The target is a glycosyltransferase family 2 protein from Microbacteriaceae, possibly one domain of it.

Target sequence: MSDPLLSVVIPVHDAAPWIGELLDSVLDQDVEAMEVLVVDDRSSDETAGIIASFRARDPRVQHLRSDAPGGAAARNTGATAARG

Starting nanobody, numbered sequentially along its chain: QVQLQESGGGLVQPGGSLRLSCAASGFTVNIYLMGWFRQAPGKEREFVAASFWSDGRTNYADSVKGRFTISTDNAKNTVYLQMNSLNSGDTAVYYCAALTMESSDKVILLLKFYWGQGTQVTVSS

The predicted pose of the binder on its target:
Amino acid sequence: MSDPLLSVVIPVHDAAPWIGELLDSVLDQDVEAMEVLVVDDRSSDETAGIIASFRARDPRVQHLRSDAPGGAAARNTGATAARG
Amino acid sequence: QVQLQESGGGLVQPGGSLRLSCAASGFTVNIYLMGWFRQAPGKEREFVAASFWSDGRTNYADSVKGRFTISTDNAKNTVYLQMNSLNSGDTAVYYCAALTMESSDKVILLLKFYWGQGTQVTVSS
Repeated sequence: MSDPLLSVVIPVHDAAPWIGELLDSVLDQDVEAMEVLVVDDRSSDETAGIIASFRARDPRVQHLRSDAPGGAAARNTGATAARG
Repeated sequence: QVQLQESGGGLVQPGGSLRLSCAASGFTVNIYLMGWFRQAPGKEREFVAASFWSDGRTNYADSVKGRFTISTDNAKNTVYLQMNSLNSGDTAVYYCAALTMESSDKVILLLKFYWGQGTQVTVSS
């Protein structure tokens, strides 16, 4: 297992309207050794399904779930998990 | 707080052009990208275009590729959307969006989306 050159932490909550396009844009970077940690603050819309479709196609995408509500908790979860 | 102010919307005939502007102010953190979304009546907000702030890399929705161009003026903290060859399907409220970040070592931490109030674009025959 090689460490990534870049970690991108994306906290999301009910992000179905924009998460797909954001992930496309982030993954289209010219950085192969990248990890993308999408930290889900308990979304109730289609967010998780969209993330799952990206995970199926790109192994750089991870789906983490925040244990506490709020953007700060989601950011802390992602920052702690990042290996970059 | 980051504030976003759109301008440039209006009424235009099919085949016409408009240029939208969005000025950002109130920075306390770095901007990761700026872009445009739109929402037509009765539809969900959809992505239009985005530009990465640091390198100017762009991404477009398939429905607007070749007709719309996003650009930036970093000195003015402003993003533009040049809309050409407009058709009735482009009628919508266009929202400017900015995504802020922090970076440390090799980690980019995306923080928050900020949204403008929207500017109406109407393409009428």

Every structure here is a model, and every verdict on binding is a prediction drawn from it, not a measurement.

What do the binder replacements Y32F and L110M do to the starting design? Predicted binding is essentially unchanged, so the start remains the current lead. Without its hydroxyl, binder residue 32 loses a hydrogen bond to target Q29, and it moves from target V26 to L22. M110 gives up a backbone hydrogen bond with target V9 and rests against V9, R75 and A79. The pose shifts, and the new contacts may offset the lost ones.

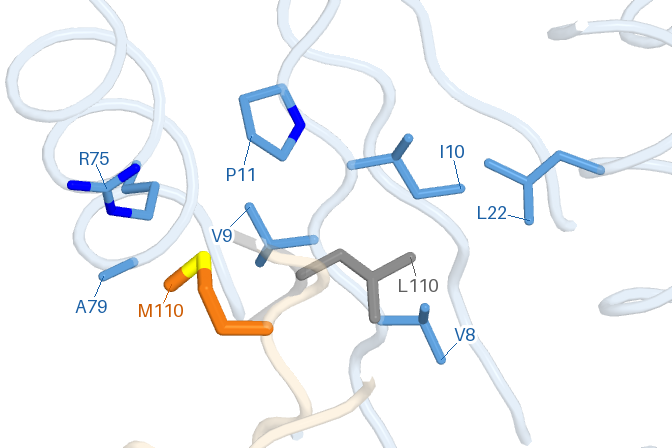
L110M near target V8, V9, I10, R75 and A79, with the old side chain gray, the new one orange and target residues blue. Here and below, any dashes link polar atoms that lie close in one sampled model; the text follows the consensus of the predictions, so the two can differ.

How does the binder fare with Y32L, N59K, I108L and L111Q? It is predicted to bind worse. In the current lead, N59 hydrogen-bonds to target S25, and I108 pairs its backbone with the target strand at S7 and V9. Either contact could suffer, but the variant cannot be placed reliably, and no single replacement can be blamed.

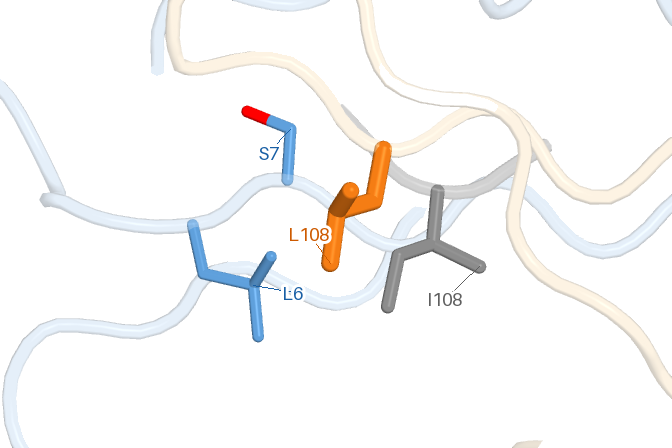
I108L beside target L6 and S7.

What about Y32R with F52L? This step is predicted to be harmless, and the current lead stays. In a shifted pose, R32 hydrogen-bonds to target S25 instead of Q29, while binder residue 52 leaves target S25 for E21 and L22. This helix seems to accept more than one arrangement.

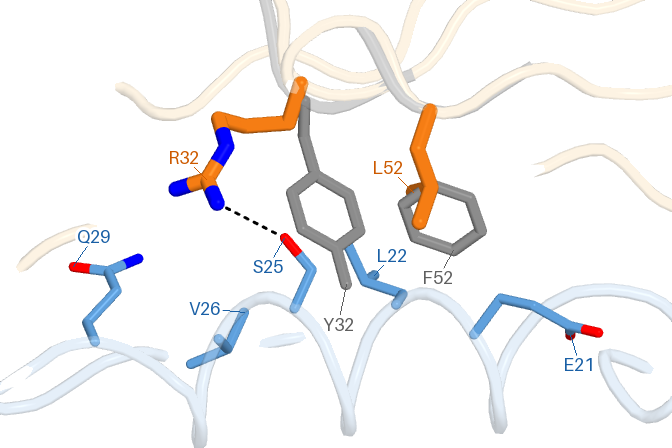
F52L and Y32R near target E21, L22, S25 and Q29, with the old binder laid onto the new pose.

What follows from Y32F, L99D, V107L and I108L? Predicted binding is reduced, and the model settles on no dependable pose. Binder L99 had lain against target L22, so a charge at that greasy contact is a plausible cost, though the step does not isolate it.

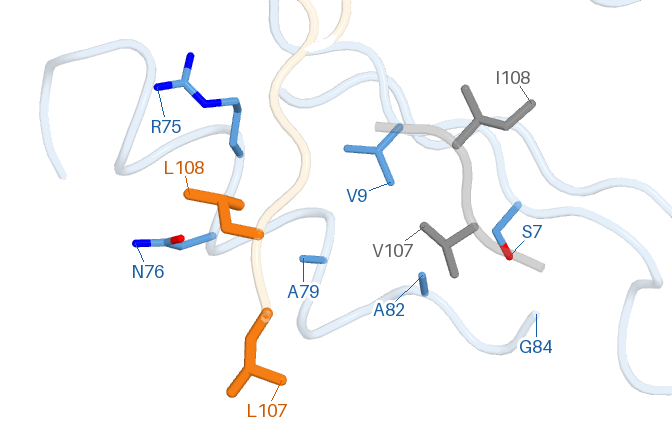
I108L and V107L near target S7, V9 and A82, with the variant laid onto the earlier pose.

How do Y32S and L111P affect the design? The pair is predicted to be harmful. Serine may be too short to reach target V26 and Q29 as tyrosine does. Binder L111 only grazes target P11 and R75, but proline could distort the strand pairing next door. Without a trustworthy pose, both ideas remain inferences.

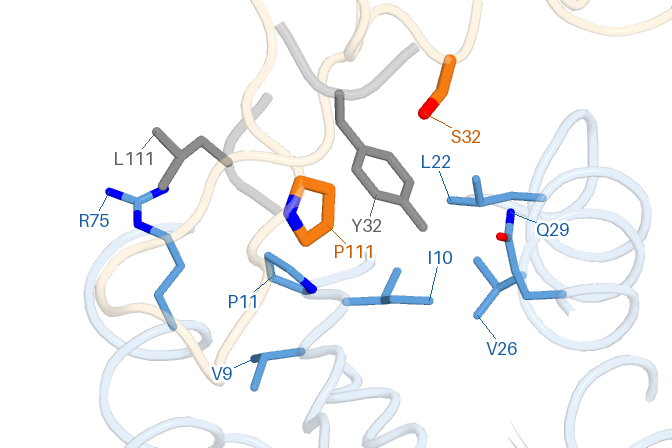
L111P and Y32S with target P11, V26, Q29 and R75.

And Y32F, L33P, L99F and L110R together? This variant is predicted to bind worse, and its placement is uncertain. Binder L110 had nestled against target V8 and I10, a nonpolar patch likely to suit arginine poorly. Proline at 33 or extra bulk at 99, both near target L22, could also contribute.

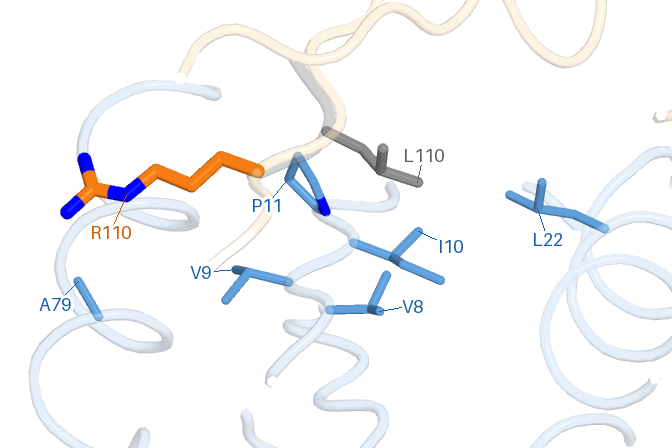
L110R among target V8, V9, I10 and L22.

What happens when Y32F comes with F113L? Predicted binding is about the same, so neither is kept. F32 still touches target V26 but loses the bond to Q29, and L113 drops the contact with target W18. Binder F52 gains contact with target Q29, and binder I108 with target V8, which may compensate.

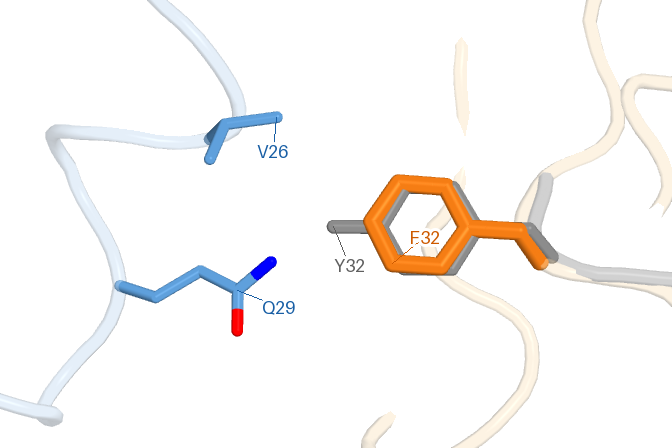
Y32F beside target V26 and Q29.

Where do R57L and L109F leave the binder? They are predicted to be harmless, without displacing the current lead. L57 stays against target Q29 but cannot make arginine's hydrogen bond to the backbone of target S25. F109 keeps target V9 and R75 and also reaches A79, with no net benefit from the exchange.

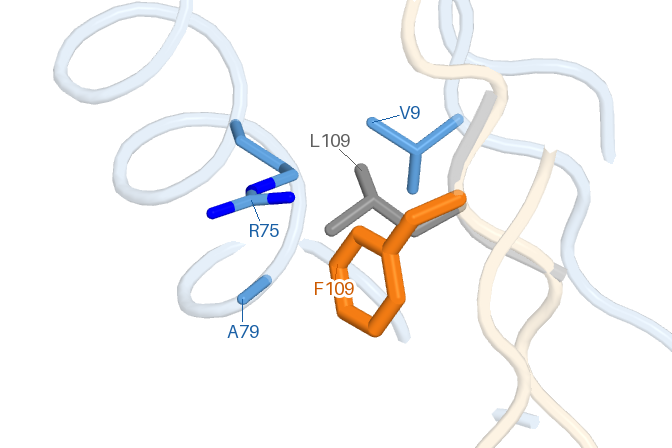
L109F with target V9, R75 and A79.

What is the effect of Y32D with L109I? Predicted binding is reduced, and no reliable pose emerges. Aspartate puts a charge where a ring had met target V26, while isoleucine reshapes the contact with target V9 and R75. This step alone cannot separate the two.

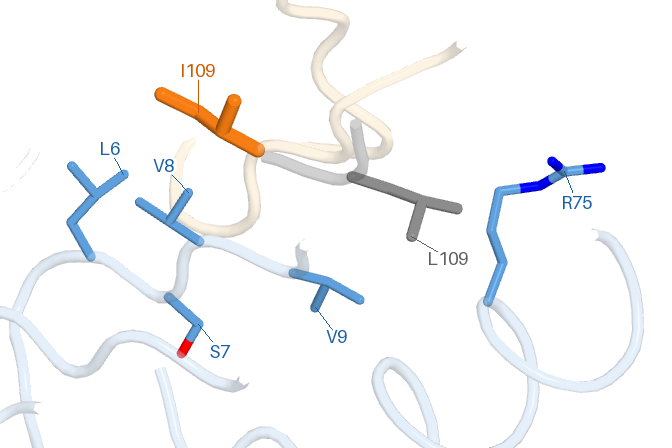
L109I near target S7, V8, V9 and R75.

How does the design respond to V107R and K112E? Predicted binding is improved, and this variant becomes the current lead. Binder K112 had no lasting partner, whereas E112 forms a salt bridge with target R75. Binder residue 107, formerly resting against target S7 and A82, now makes a backbone hydrogen bond with S7 and touches G84. Charge complementarity is an appealing explanation, but the replacements come together and the pose shifts, bringing binder L33 and F47 onto target W18.

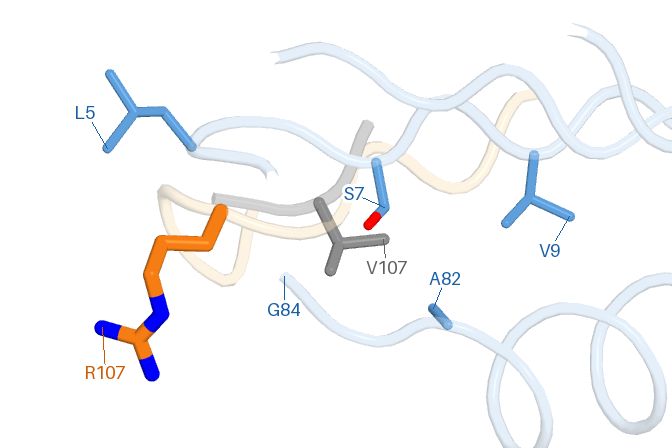
V107R near target S7, A82 and G84.

What do F52V and E112W do to this lead? The variant is predicted to bind far worse and cannot be positioned with confidence. Tryptophan cannot form the salt bridge with target R75, and valine offers much less surface than binder F52, which in this lead covers target W18, E21 and L22. Both losses may matter.

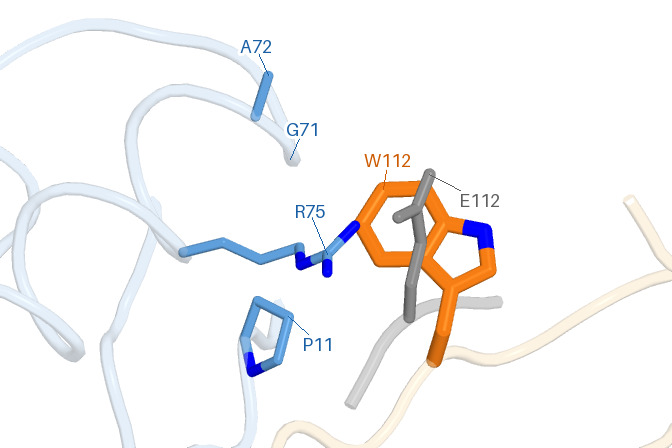
E112W near target P11, G71 and R75.

What if the replacements are F52L and R107I? Predicted binding is greatly reduced, with no credible pose. F52L was tolerated alongside Y32R in the starting design, but the ring may matter more now that it spans target W18, E21 and L22. Isoleucine might also disturb the contacts of residue 107 with target S7 and G84, although the similar valine served there at the start.

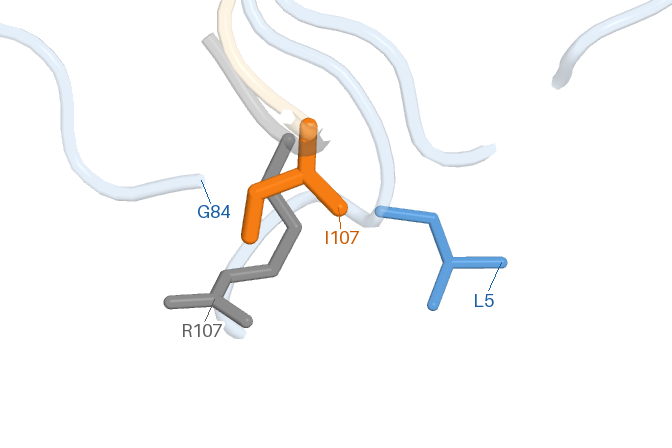
R107I beside target L5 and G84.

How do N30S, L110F, L111S and F113I play out? Together they are predicted to be helpful, and all pass into the current lead. The pose shifts, and the backbone bond to target V9 moves from binder residue 111 back to 110. Where L110 had touched target V9 and A79, F110 reaches V8 and I10 on the strand and L22 and V26 on the helix. S111 only brushes the target, I113 keeps contact with target W18, and residue 30 still has no stable partner. A large ring filling the hydrophobic groove between strand and helix is a likely contributor, though it is never tested alone.

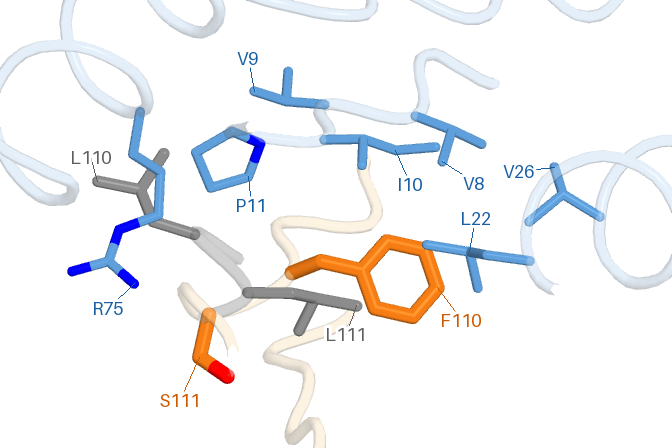
L110F and L111S near target V8, I10, L22 and V26, with the old binder laid onto the new pose.

What comes of L109I with S111G? Predicted binding is effectively unchanged, and the current lead stands. I109 keeps leucine's contacts with target V9 and R75, and binder residue 111 stays marginal. This tolerance points toward Y32D as the trouble in the earlier pairing with L109I, although the background differs.

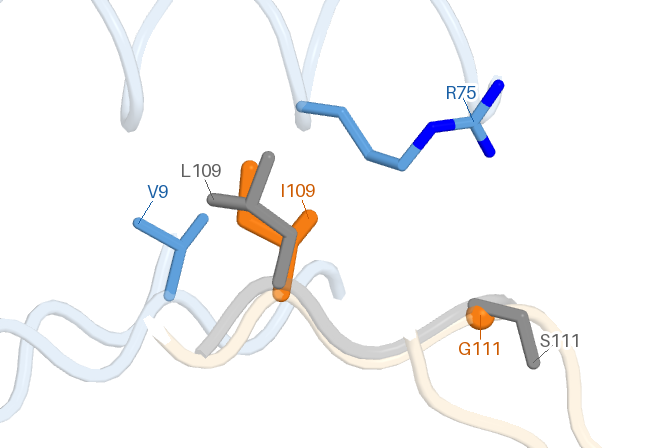
L109I and S111G with target V9 and R75.

What about N59S, L99G, S111G and I113V? This step is predicted to be harmful. Every side chain shrinks: S59 loses the hydrogen bond to target E21, G99 lets go of target L22, and V113 of target W18. Binder F110 also loses target V26. Since S111G has just been tolerated, the other losses probably add up to the decline.

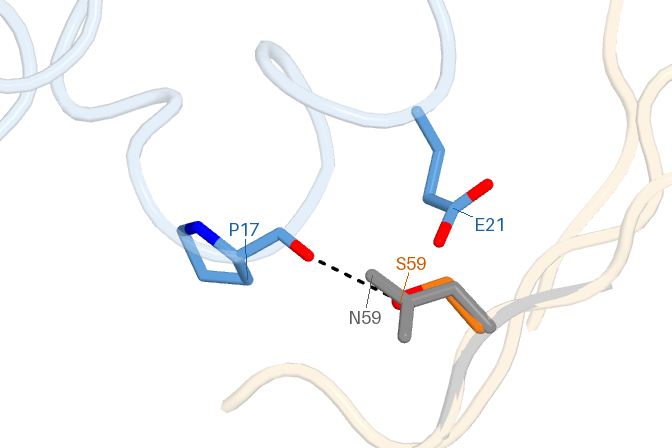
N59S near target P17 and E21, with the old binder laid onto the new pose.

How does the binder do with V29S and T100A? It is predicted to bind better, and both replacements join the current lead. Neither position holds a steady contact with the target before or after, so the contacts do not explain the gain.

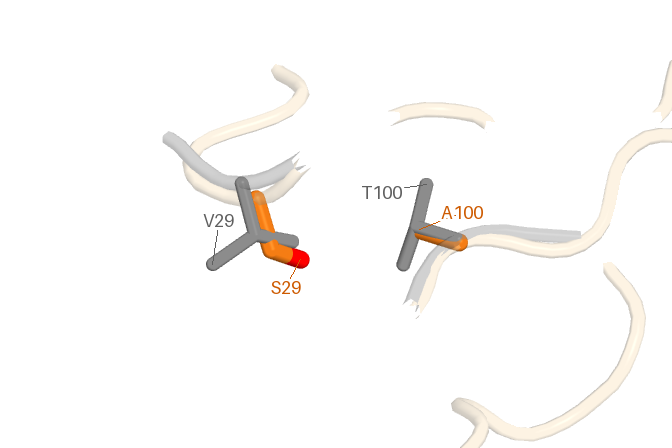
V29S and T100A, with no target residue close enough to be drawn.

What results from Y32N with I108F? Predicted binding is reduced. N32 still touches target L22 but loses tyrosine's hydrogen bond to target S25. Binder I108 had fitted against target L6 and V8 while bonding through its backbone to S7 and V9. In a shifted pose, F108 lacks those bonds and lies against target S7, V9, A79 and A82. Disrupted strand pairing is a plausible cause, though Y32N may share the blame.

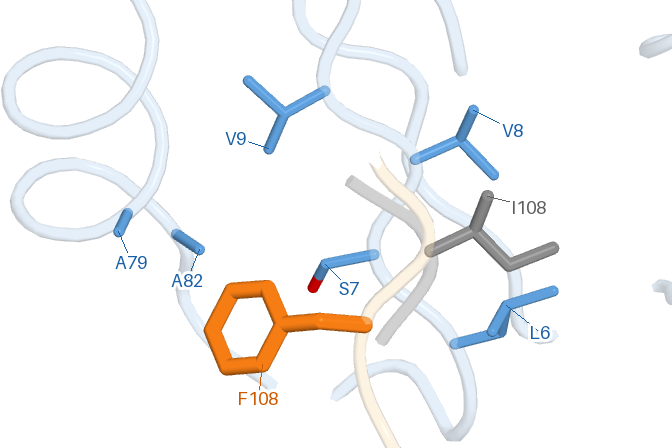
I108F among target L6, S7, V8, V9, A79 and A82.

The best design carries V29S, N30S, T100A, V107R, L110F, L111S, K112E and F113I. It is predicted to bind far better than the start, with moderate confidence in the modeled interface.

Final sequence: QVQLQESGGGLVQPGGSLRLSCAASGFTSSIYLMGWFRQAPGKEREFVAASFWSDGRTNYADSVKGRFTISTDNAKNTVYLQMNSLNSGDTAVYYCAALAMESSDKRILFSEIYWGQGTQVTVSS

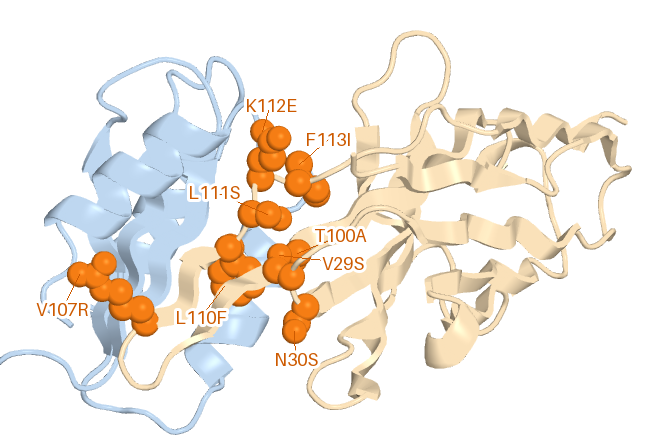
The whole final complex, with the target pale blue, the binder pale orange and side chains that differ from the start as orange spheres.

The predictions favor a binder whose CDR3 loop runs along the target's strand, with the backbones of binder K106, I108 and F110 bonding to target S7 and V9. They favor isoleucine at 108 and a large hydrophobic ring at 110 that spans strand and helix. Position 109 accepts several nonpolar side chains, and 111 can be small. Binder L99 covers target L22, while binder F37, I113 and W115 surround target W18.

Polar contacts complete the model. Binder Y32 and N59 hydrogen-bond to target S25 and E21, binder R57 pairs with target D28, and binder R107 bonds to the target backbone at A79 and G84. An acidic side chain near target R75 also appears favored, though the final salt bridge comes from binder E102 rather than E112.

The predictions disfavor combinations that put charge at binder 99 or 110, introduce proline at 33 or 111, replace I108, or trim several contacting side chains at once. The largest predicted losses come from shrinking binder F52 while also giving up R107 or E112. Because every step changes more than one residue, these preferences are firmer for the combinations than for any single replacement.